Substitutions in a nanobody designed against a Rap1a immunity protein domain

The starting design was a 120-residue nanobody (VHH) modelled against a Rap1a immunity protein domain-containing protein, of which the sequence below may be a single domain. All structures were computed, and the changes in binding reflect a prediction model's assessment of each variant's interface, not measurements. Residues are numbered sequentially along each chain, without an antibody numbering scheme.

Target: MKKLLAALLFAASAASAQVTGNTLLDNIESNEYMLKSHALGYITGIFQFTRGTAHCSPDGVTFGQARDVVHNYLKIEPKYRHLDGYVIVVVVFGATWPCKGQI

Starting design: QVQLQESGGGLVQPGGSLRLSCAASGSFDIIPYMGWYRQAPGKQREQVATIIAEGYTIYADSVKGRFTISRDNAKNTVYLQMNSLKPEDTAVYYCNAFAIDSLNQFTDSWGQGTQVTVSS

Folding the sequences together gives this model.
């Protein structure tokens, strides 16, 4: 019984693992280094992968800057925090560093 | 599909003011950000101002302190208040909106543009 209850609790925790804006904000602001590192990795992975397509940040923009613009948006715009974290990150990067110099 | 309709352009003397408006309509779930770009003859289109959220705005260095972007979310309308206009501000001004539909598809939409001319 105890092993089955522990397995069910663990499985329930894993089943809730969609990264939303709420999750991302909580992880950025967490006191736990592993959660902060996961948030930074999530954001910087998207930053690197979408450079030249979804955003055109200049050379020298740091991973810390990329995290900081996402963090600021999440803090001041709560109505979209329920969206997928990927959507939020792409939106913030595209608005901050647009690729829209061409027609 | 998102349709963008600009208005408020025109001819103005240096030091004058104009207010541009852009209303979004059509099929979308949310519009996370809207903004204004401009293109002068022979130049690349450049960002003028973008509003991502209330209190989260981005301005080109050349317009900071003179231009103010704002948004009415209930009307899905973005405004650009342009003060202390200079001949260098002469351009076609384009509205831009980034929309997401109910299937999480992204649409980057542009208006037809409105002419702003600053000349004495």
């Amino acid at each position: 019984m105890k092993k089955l209850l522990a397995a069910l609790l663990f499985a329930a925790s894993a089943a809730s693992a969609q990264v939303t804006g709420n999750t991302l904000l909580d992880n950025i602001e967490s006191n736990e280094y592993m959660l902060k590192s996961h948030a930074l990795g999530y954001i910087t992975g998207i930053f690197q992968f979408t450079r030249g397509t979804a955003h055109c940040s200049p050379d020298g923009v740091t991973f810390g800057q990329a995290r900081d613009v996402v963090h600021n948006y999440l803090k001041i715009e709560p109505k979209y925090r329920h969206l997928d974290g990927y959507v939020i990150v792409v939106v913030v990067f595209g608005a901050t560093w647009p690729c829209k110099g061409q027609i | 599909q998102v349709q963008l309709q600009e208005s408020g352009g025109g001819l103005v003397q240096p030091g004058g003011s104009l207010r541009l408006s852009c209303a979004a309509s059509g099929s979308f779930d949310i519009i996370p950000y809207m903004g204004w770009y401009r293109q002068a003859p022979g130049k690349q289109r450049e960002q003028v101002a973008t509003i991502i959220a209330e209190g989260y705005t981005i301005y080109a260095d050349s317009v900071k302190g003179r231009f103010t972007i704002s948004r009415d979310n209930a009307k899905n309308t973005v405004y650009l208040q342009m003060n202390s206009l200079k001949p260098e501000d002469t351009a076609v001004y384009y509205c831009n909106a980034f929309a997401i539909d109910s299937l999480n598809q992204f649409t980057d939409s542009w208006g037809q543009g409105t002419q702003v001319t600053v000349s004495s």

The nanobody met the target with all three of its binding loops (CDRs) and part of its framework. In CDR1, Ile30 lay against target Tyr80 and Leu83, while Pro32 and Tyr33 covered target Val91. CDR2 faced the helix bearing target Tyr73 and Ile76 and also reached Ala95 and Thr96. In CDR3, Phe98 and Phe106 rested on a helical patch formed by target Tyr86, Val87 and Val91, and Asp108 made a salt bridge with target Lys100. Framework residues met the target's C-terminal loop, from Pro98 to Ile103.

The first design carried Asp108Thr in CDR3, which was predicted to impair binding severely. Threonine is uncharged and cannot reproduce the aspartate's salt bridge with target Lys100. The variant could not be placed reliably on the target, so its contacts were unknown and the lost charge was only a possible cause.

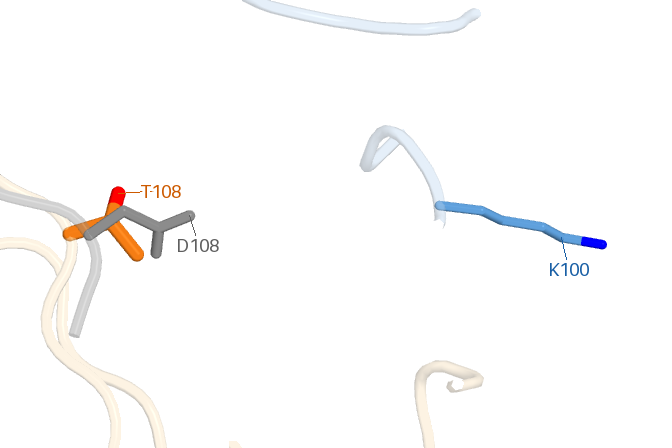
Asp108Thr near target Lys100, with the old side chain in gray, the new one in orange and target residues in blue. In every panel, a dashed line is a polar contact in that particular model; the text goes by what most predictions agree on, which may be fewer bonds.

Asn104Asp, also in CDR3, was predicted to be neutral. The asparagine had only grazed target Asp84, and the aspartate made no consistent contact. Elsewhere, binder Ala53 lost contact with target Ile76, and binder Ile58 with target Thr96. A side chain so loosely engaged could apparently take a negative charge despite the acidic neighbor. The substitution was not kept.

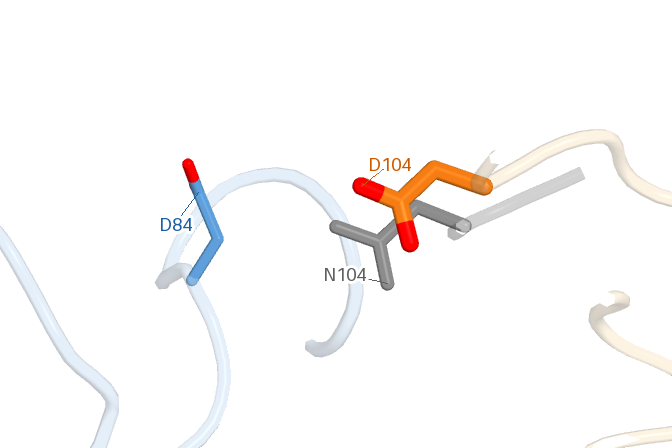
Asn104Asp beside target Asp84.

With Asp108Tyr, predicted binding was weaker than for the starting design. A large, neutral ring replaced the carboxylate that had paired with target Lys100, and no dependable binding pose emerged. As with threonine, removal of the charge may have been responsible.

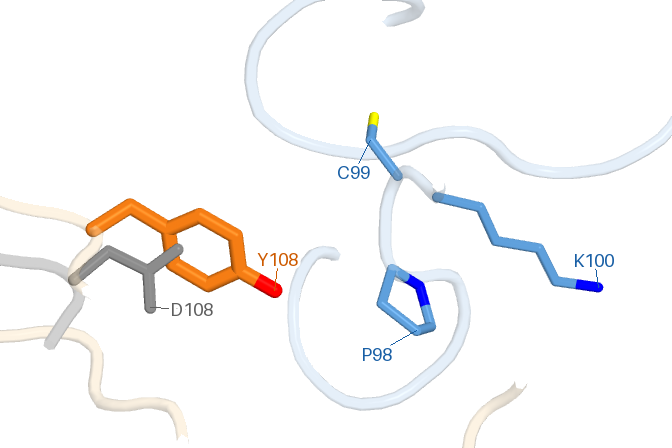
Asp108Tyr with target Pro98, Cys99 and Lys100.

Ile100Val in CDR3 left predicted binding essentially unchanged. The isoleucine had brushed target Val87 and Val91, whereas the shorter valine settled against Val87. Binder Tyr33 gained contact with target Gly94 and binder Asn104 with target Val87, while binder Gln47 lost contact with target Pro98. Either branched hydrophobic residue seemed to suit this position, and the starting design remained the best so far.

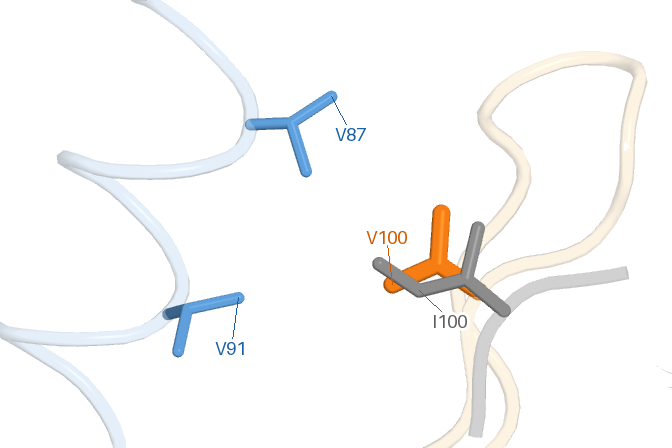
Ile100Val with target Val87 and Val91.

Phe106Pro in CDR3 was predicted to diminish binding greatly. The phenylalanine had lain across target Tyr86 and Val87, and the proline variant had no trustworthy placement. Proline both removes the aromatic surface and constrains the backbone, and either effect could have unsettled the loop.

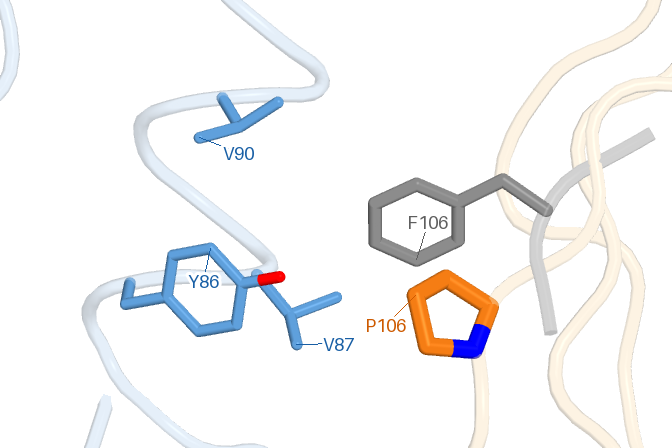
Phe106Pro facing target Tyr86, Val87 and Val90.

Ile52Val in CDR2 was predicted to improve binding. Valine kept the isoleucine's contacts with target Tyr73 and Ala95. Around it, binder Tyr56 gained a hydrogen bond to target Thr96 and binder Tyr33 reached target Gly94, while binder Gln47 and Ile58 lost their contacts with target Pro98 and Thr96, respectively. Because the residue's own partners were unchanged, the benefit may have come from a small resettling of the interface around a shorter side chain. This design became the best so far, and Val52 was carried forward.

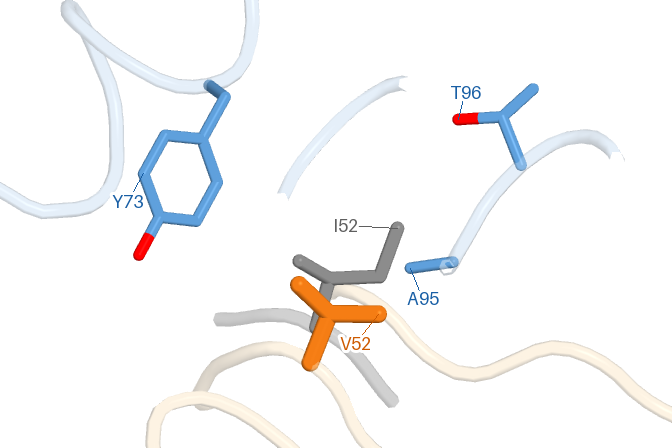
Ile52Val with target Tyr73, Ala95 and Thr96.

On that background, Ile30Thr in CDR1 made predicted binding much weaker. The isoleucine had rested on the ring of Tyr80, in a target loop, and the variant's position on the target was uncertain. Threonine keeps the branched shape but is smaller and polar, which suggested that this contact depended on a hydrophobic side chain.

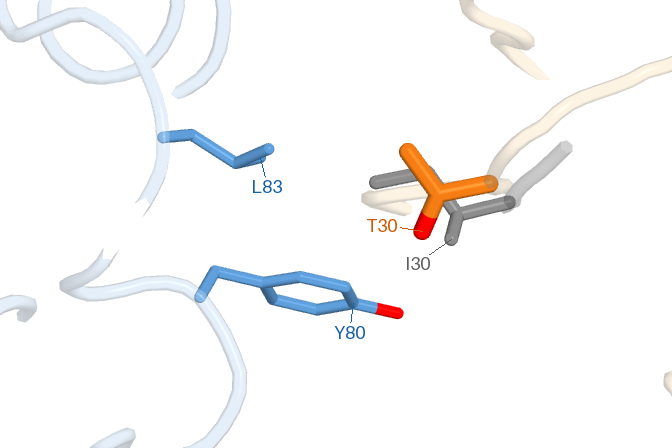
Ile30Thr near target Tyr80 and Leu83.

Phe106Ala was predicted to be deleterious. In the best design so far, the phenylalanine covered target Val87 and Val90, but alanine maintained no contact with the target. Its single methyl group was probably too short to reach the helix, indicating that the ring mattered apart from any backbone effect of proline.

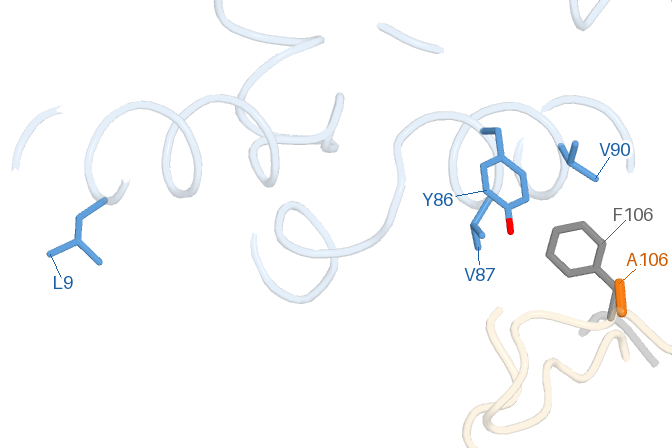
Phe106Ala with target Leu9, Tyr86, Val87 and Val90.

Asp108Asn was predicted to cause a large loss of binding. The variant could not be positioned with confidence, although asparagine closely matches aspartate in size and shape. All three replacements at this position had removed a negative charge. However, Asp108 no longer made a persistent target contact in the best design so far, so the contacts did not explain the result, and the original salt bridge could not account for all three losses.

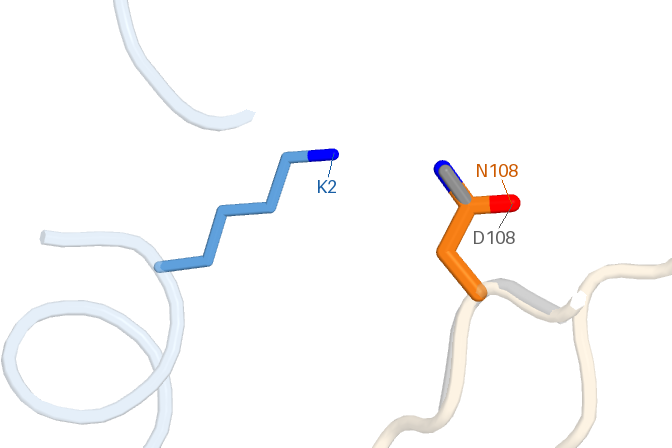
Asp108Asn, with the variant laid onto the earlier design's pose and target Lys2 drawn.

Tyr33Arg in CDR1 was predicted to boost binding substantially. The tyrosine had lain against target Val91, Gly94 and Ala95. Arginine retained these contacts and added a hydrogen bond to the backbone of Val91. Its long aliphatic stem can cover a nonpolar surface while its tip donates hydrogen bonds to carbonyl oxygens, a combination that probably suited this stretch of helix. Binder Pro32 also gained contact with target Tyr80, and binder Gln47 recovered its contact with target Pro98 and its hydrogen bond to the Ala95 backbone. The hydrogen bond from binder Tyr56 to target Thr96 was lost. The design with Val52 and Arg33 became the best so far.

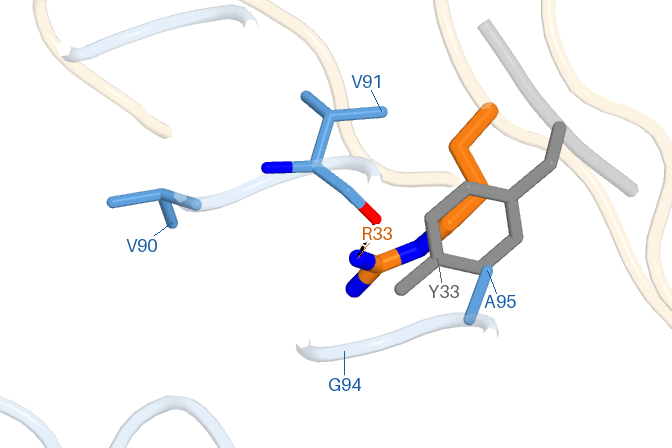
Tyr33Arg against target Val90, Val91, Gly94 and Ala95.

The neighboring substitution Pro32Leu was predicted to impair binding. Leucine kept the proline's contacts with target Tyr80 and Val91 and added Leu83. Binder Ile30 also reached target Leu83, and framework Gln39 and Gln44 met target Gln102 and Gly101, respectively. In CDR2, however, Val52 lost target Val91, and Ala53 lost target Lys79 and Tyr80. The bulkier, more flexible residue may have shifted the nanobody, gaining contacts at the expense of CDR2.

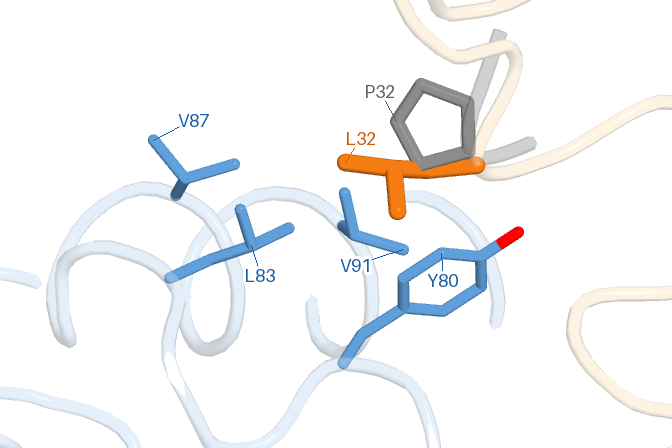
Pro32Leu among target Tyr80, Leu83, Val87 and Val91.

Predicted binding fell sharply with Asn104Leu. In the best design so far, Asn104 formed a hydrogen bond to target Asp84, which a leucine side chain cannot make, and the variant yielded no reliable pose. Since aspartate had been tolerated before that bond appeared, the position seemed to prefer a small polar residue to a hydrophobic one.

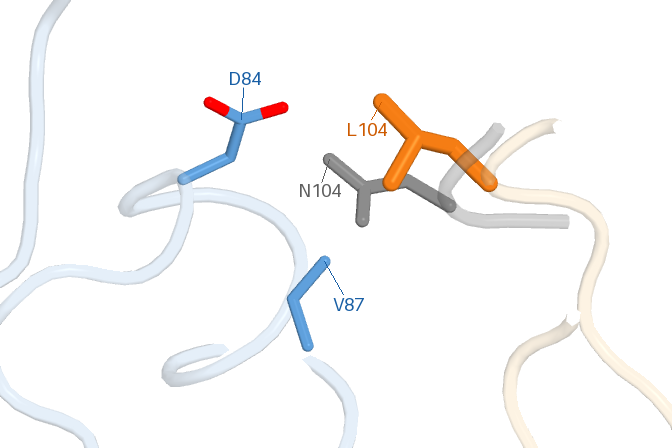
Asn104Leu, with the variant laid onto the earlier design's pose, near target Asp84 and Val87.

Glu54Lys in CDR2 was predicted to be strongly deleterious. The glutamate had lain against target Glu77 and Lys79 and formed a salt bridge with the latter, whereas lysine made only glancing contact with Glu77. Binder Ala53 lost target Lys79 and Tyr80, and the backbone of binder Gly55 lost its hydrogen bond to target Glu77. New contacts from binder Ile30 to target Leu83 and from binder Tyr56 to target Thr96 did not compensate. Reversing the charge opposite Lys79 probably loosened CDR2 from this target loop.

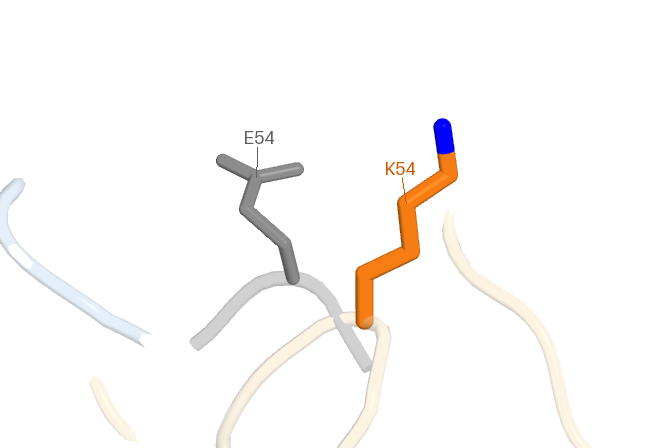
Glu54Lys, with the old binder laid onto the new pose and no target residue close enough to be drawn.

Ile58Ser, further along CDR2, was predicted to diminish binding markedly. The isoleucine had covered target Ala95, and the serine variant lacked a well-defined placement. A small hydroxyl-bearing side chain would presumably leave that nonpolar spot on the helix exposed.

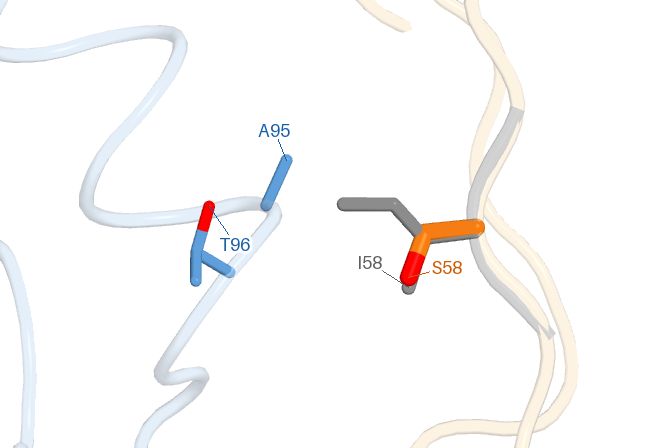
Ile58Ser, with the variant laid onto the earlier design's pose, near target Ala95 and Thr96.

Phe106Ile gave weaker predicted binding. Phenylalanine now spanned target Tyr86, Val87 and Val90, while isoleucine only skimmed Tyr86, although binder Ile30 gained contact with target Leu83. Taken with proline and alanine, this suggested that hydrophobic character was insufficient and that the patch called for the reach and flat face of a ring.

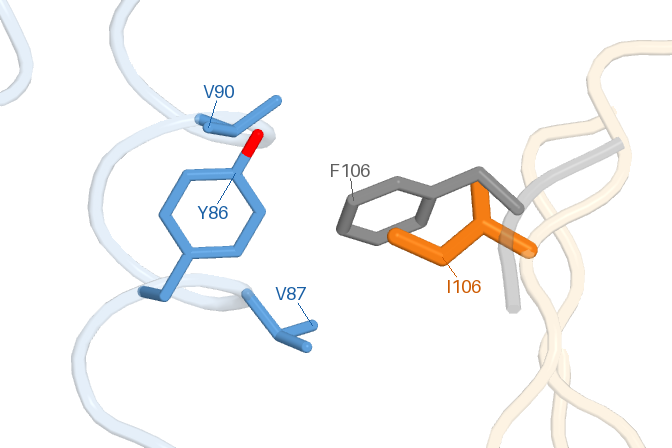
Phe106Ile facing target Tyr86, Val87 and Val90.

Tyr56Asp in CDR2 was predicted to impair binding heavily. The tyrosine had nestled against target Tyr73 and Ile76, and the variant's binding mode could not be established. A short, charged side chain was probably a poor match for this aromatic and aliphatic surface.

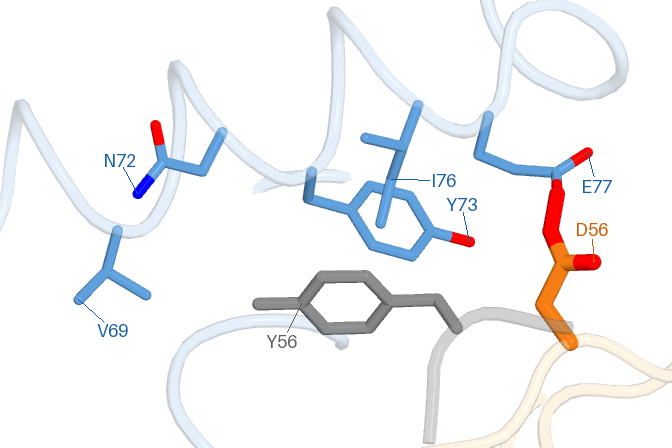
Tyr56Asp with target Val69, Asn72, Tyr73, Ile76 and Glu77.

With Tyr56Arg, predicted binding was also far weaker. Again the ring that met target Tyr73 and Ile76 was removed, and no credible pose was found. The similar outcomes with opposite charges pointed to the loss of aromatic packing as the likely cause, whatever the sign of the charge.

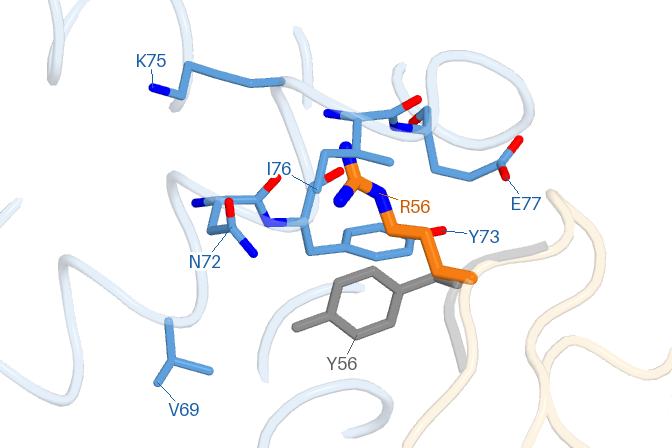
Tyr56Arg, with the variant laid onto the earlier design's pose, near target Tyr73, Lys75, Ile76 and Glu77.

Gly55Arg in CDR2 was predicted to be beneficial. Glycine had engaged target Glu77 only through a backbone hydrogen bond. Arginine kept that bond and laid its side chain against the glutamate. No salt bridge was seen, but the added surface and the positive charge may both have helped, especially as binder Glu54 now lay close to the like-charged Glu77. Binder Ala53 lost its contact with target Lys79. Arg55 was kept.

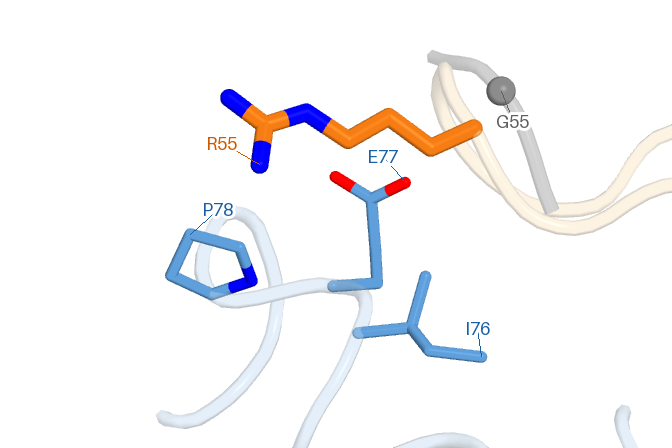
Gly55Arg beside target Ile76, Glu77 and Pro78.

This last design was the best overall and combined Tyr33Arg, Ile52Val and Gly55Arg. Its predicted binding was far stronger than that of the starting design, and its interface was modelled with confidence.

Final design: QVQLQESGGGLVQPGGSLRLSCAASGSFDIIPRMGWYRQAPGKQREQVATIVAERYTIYADSVKGRFTISRDNAKNTVYLQMNSLKPEDTAVYYCNAFAIDSLNQFTDSWGQGTQVTVSS

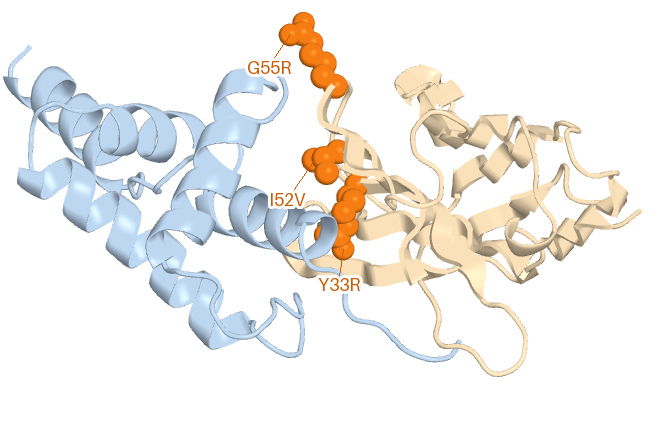
The whole final complex, with the target in pale blue, the binder in pale orange and the side chains that differ from the start as orange spheres.

Overall, the predictions favored a binder that covers the target's nonpolar helical surfaces and makes polar contacts at their edges. On the helix running from target Tyr86 to Thr96, they favored an aromatic ring at binder position 106, a hydrophobic residue at 58 over target Ala95, and arginine at 33, which combined packing with a hydrogen bond to the target backbone. Isoleucine and valine served equally at 100. Against target Tyr73 and Ile76, they favored tyrosine at 56 alongside a compact valine at 52. The target loop from Glu77 to Asp84 was best matched by a hydrophobic residue at 30 and proline at 32 near Tyr80, an acid at 54 opposite Lys79, arginine at 55 against Glu77, and a small polar residue at 104 near Asp84. Aspartate was preferred at 108, although it made no lasting contact.

The predictions disfavored small polar residues at binder positions 30 and 58, either charge at 56, lysine at 54, leucine at 32 or 104, loss of the ring at 106 and loss of the charge at 108.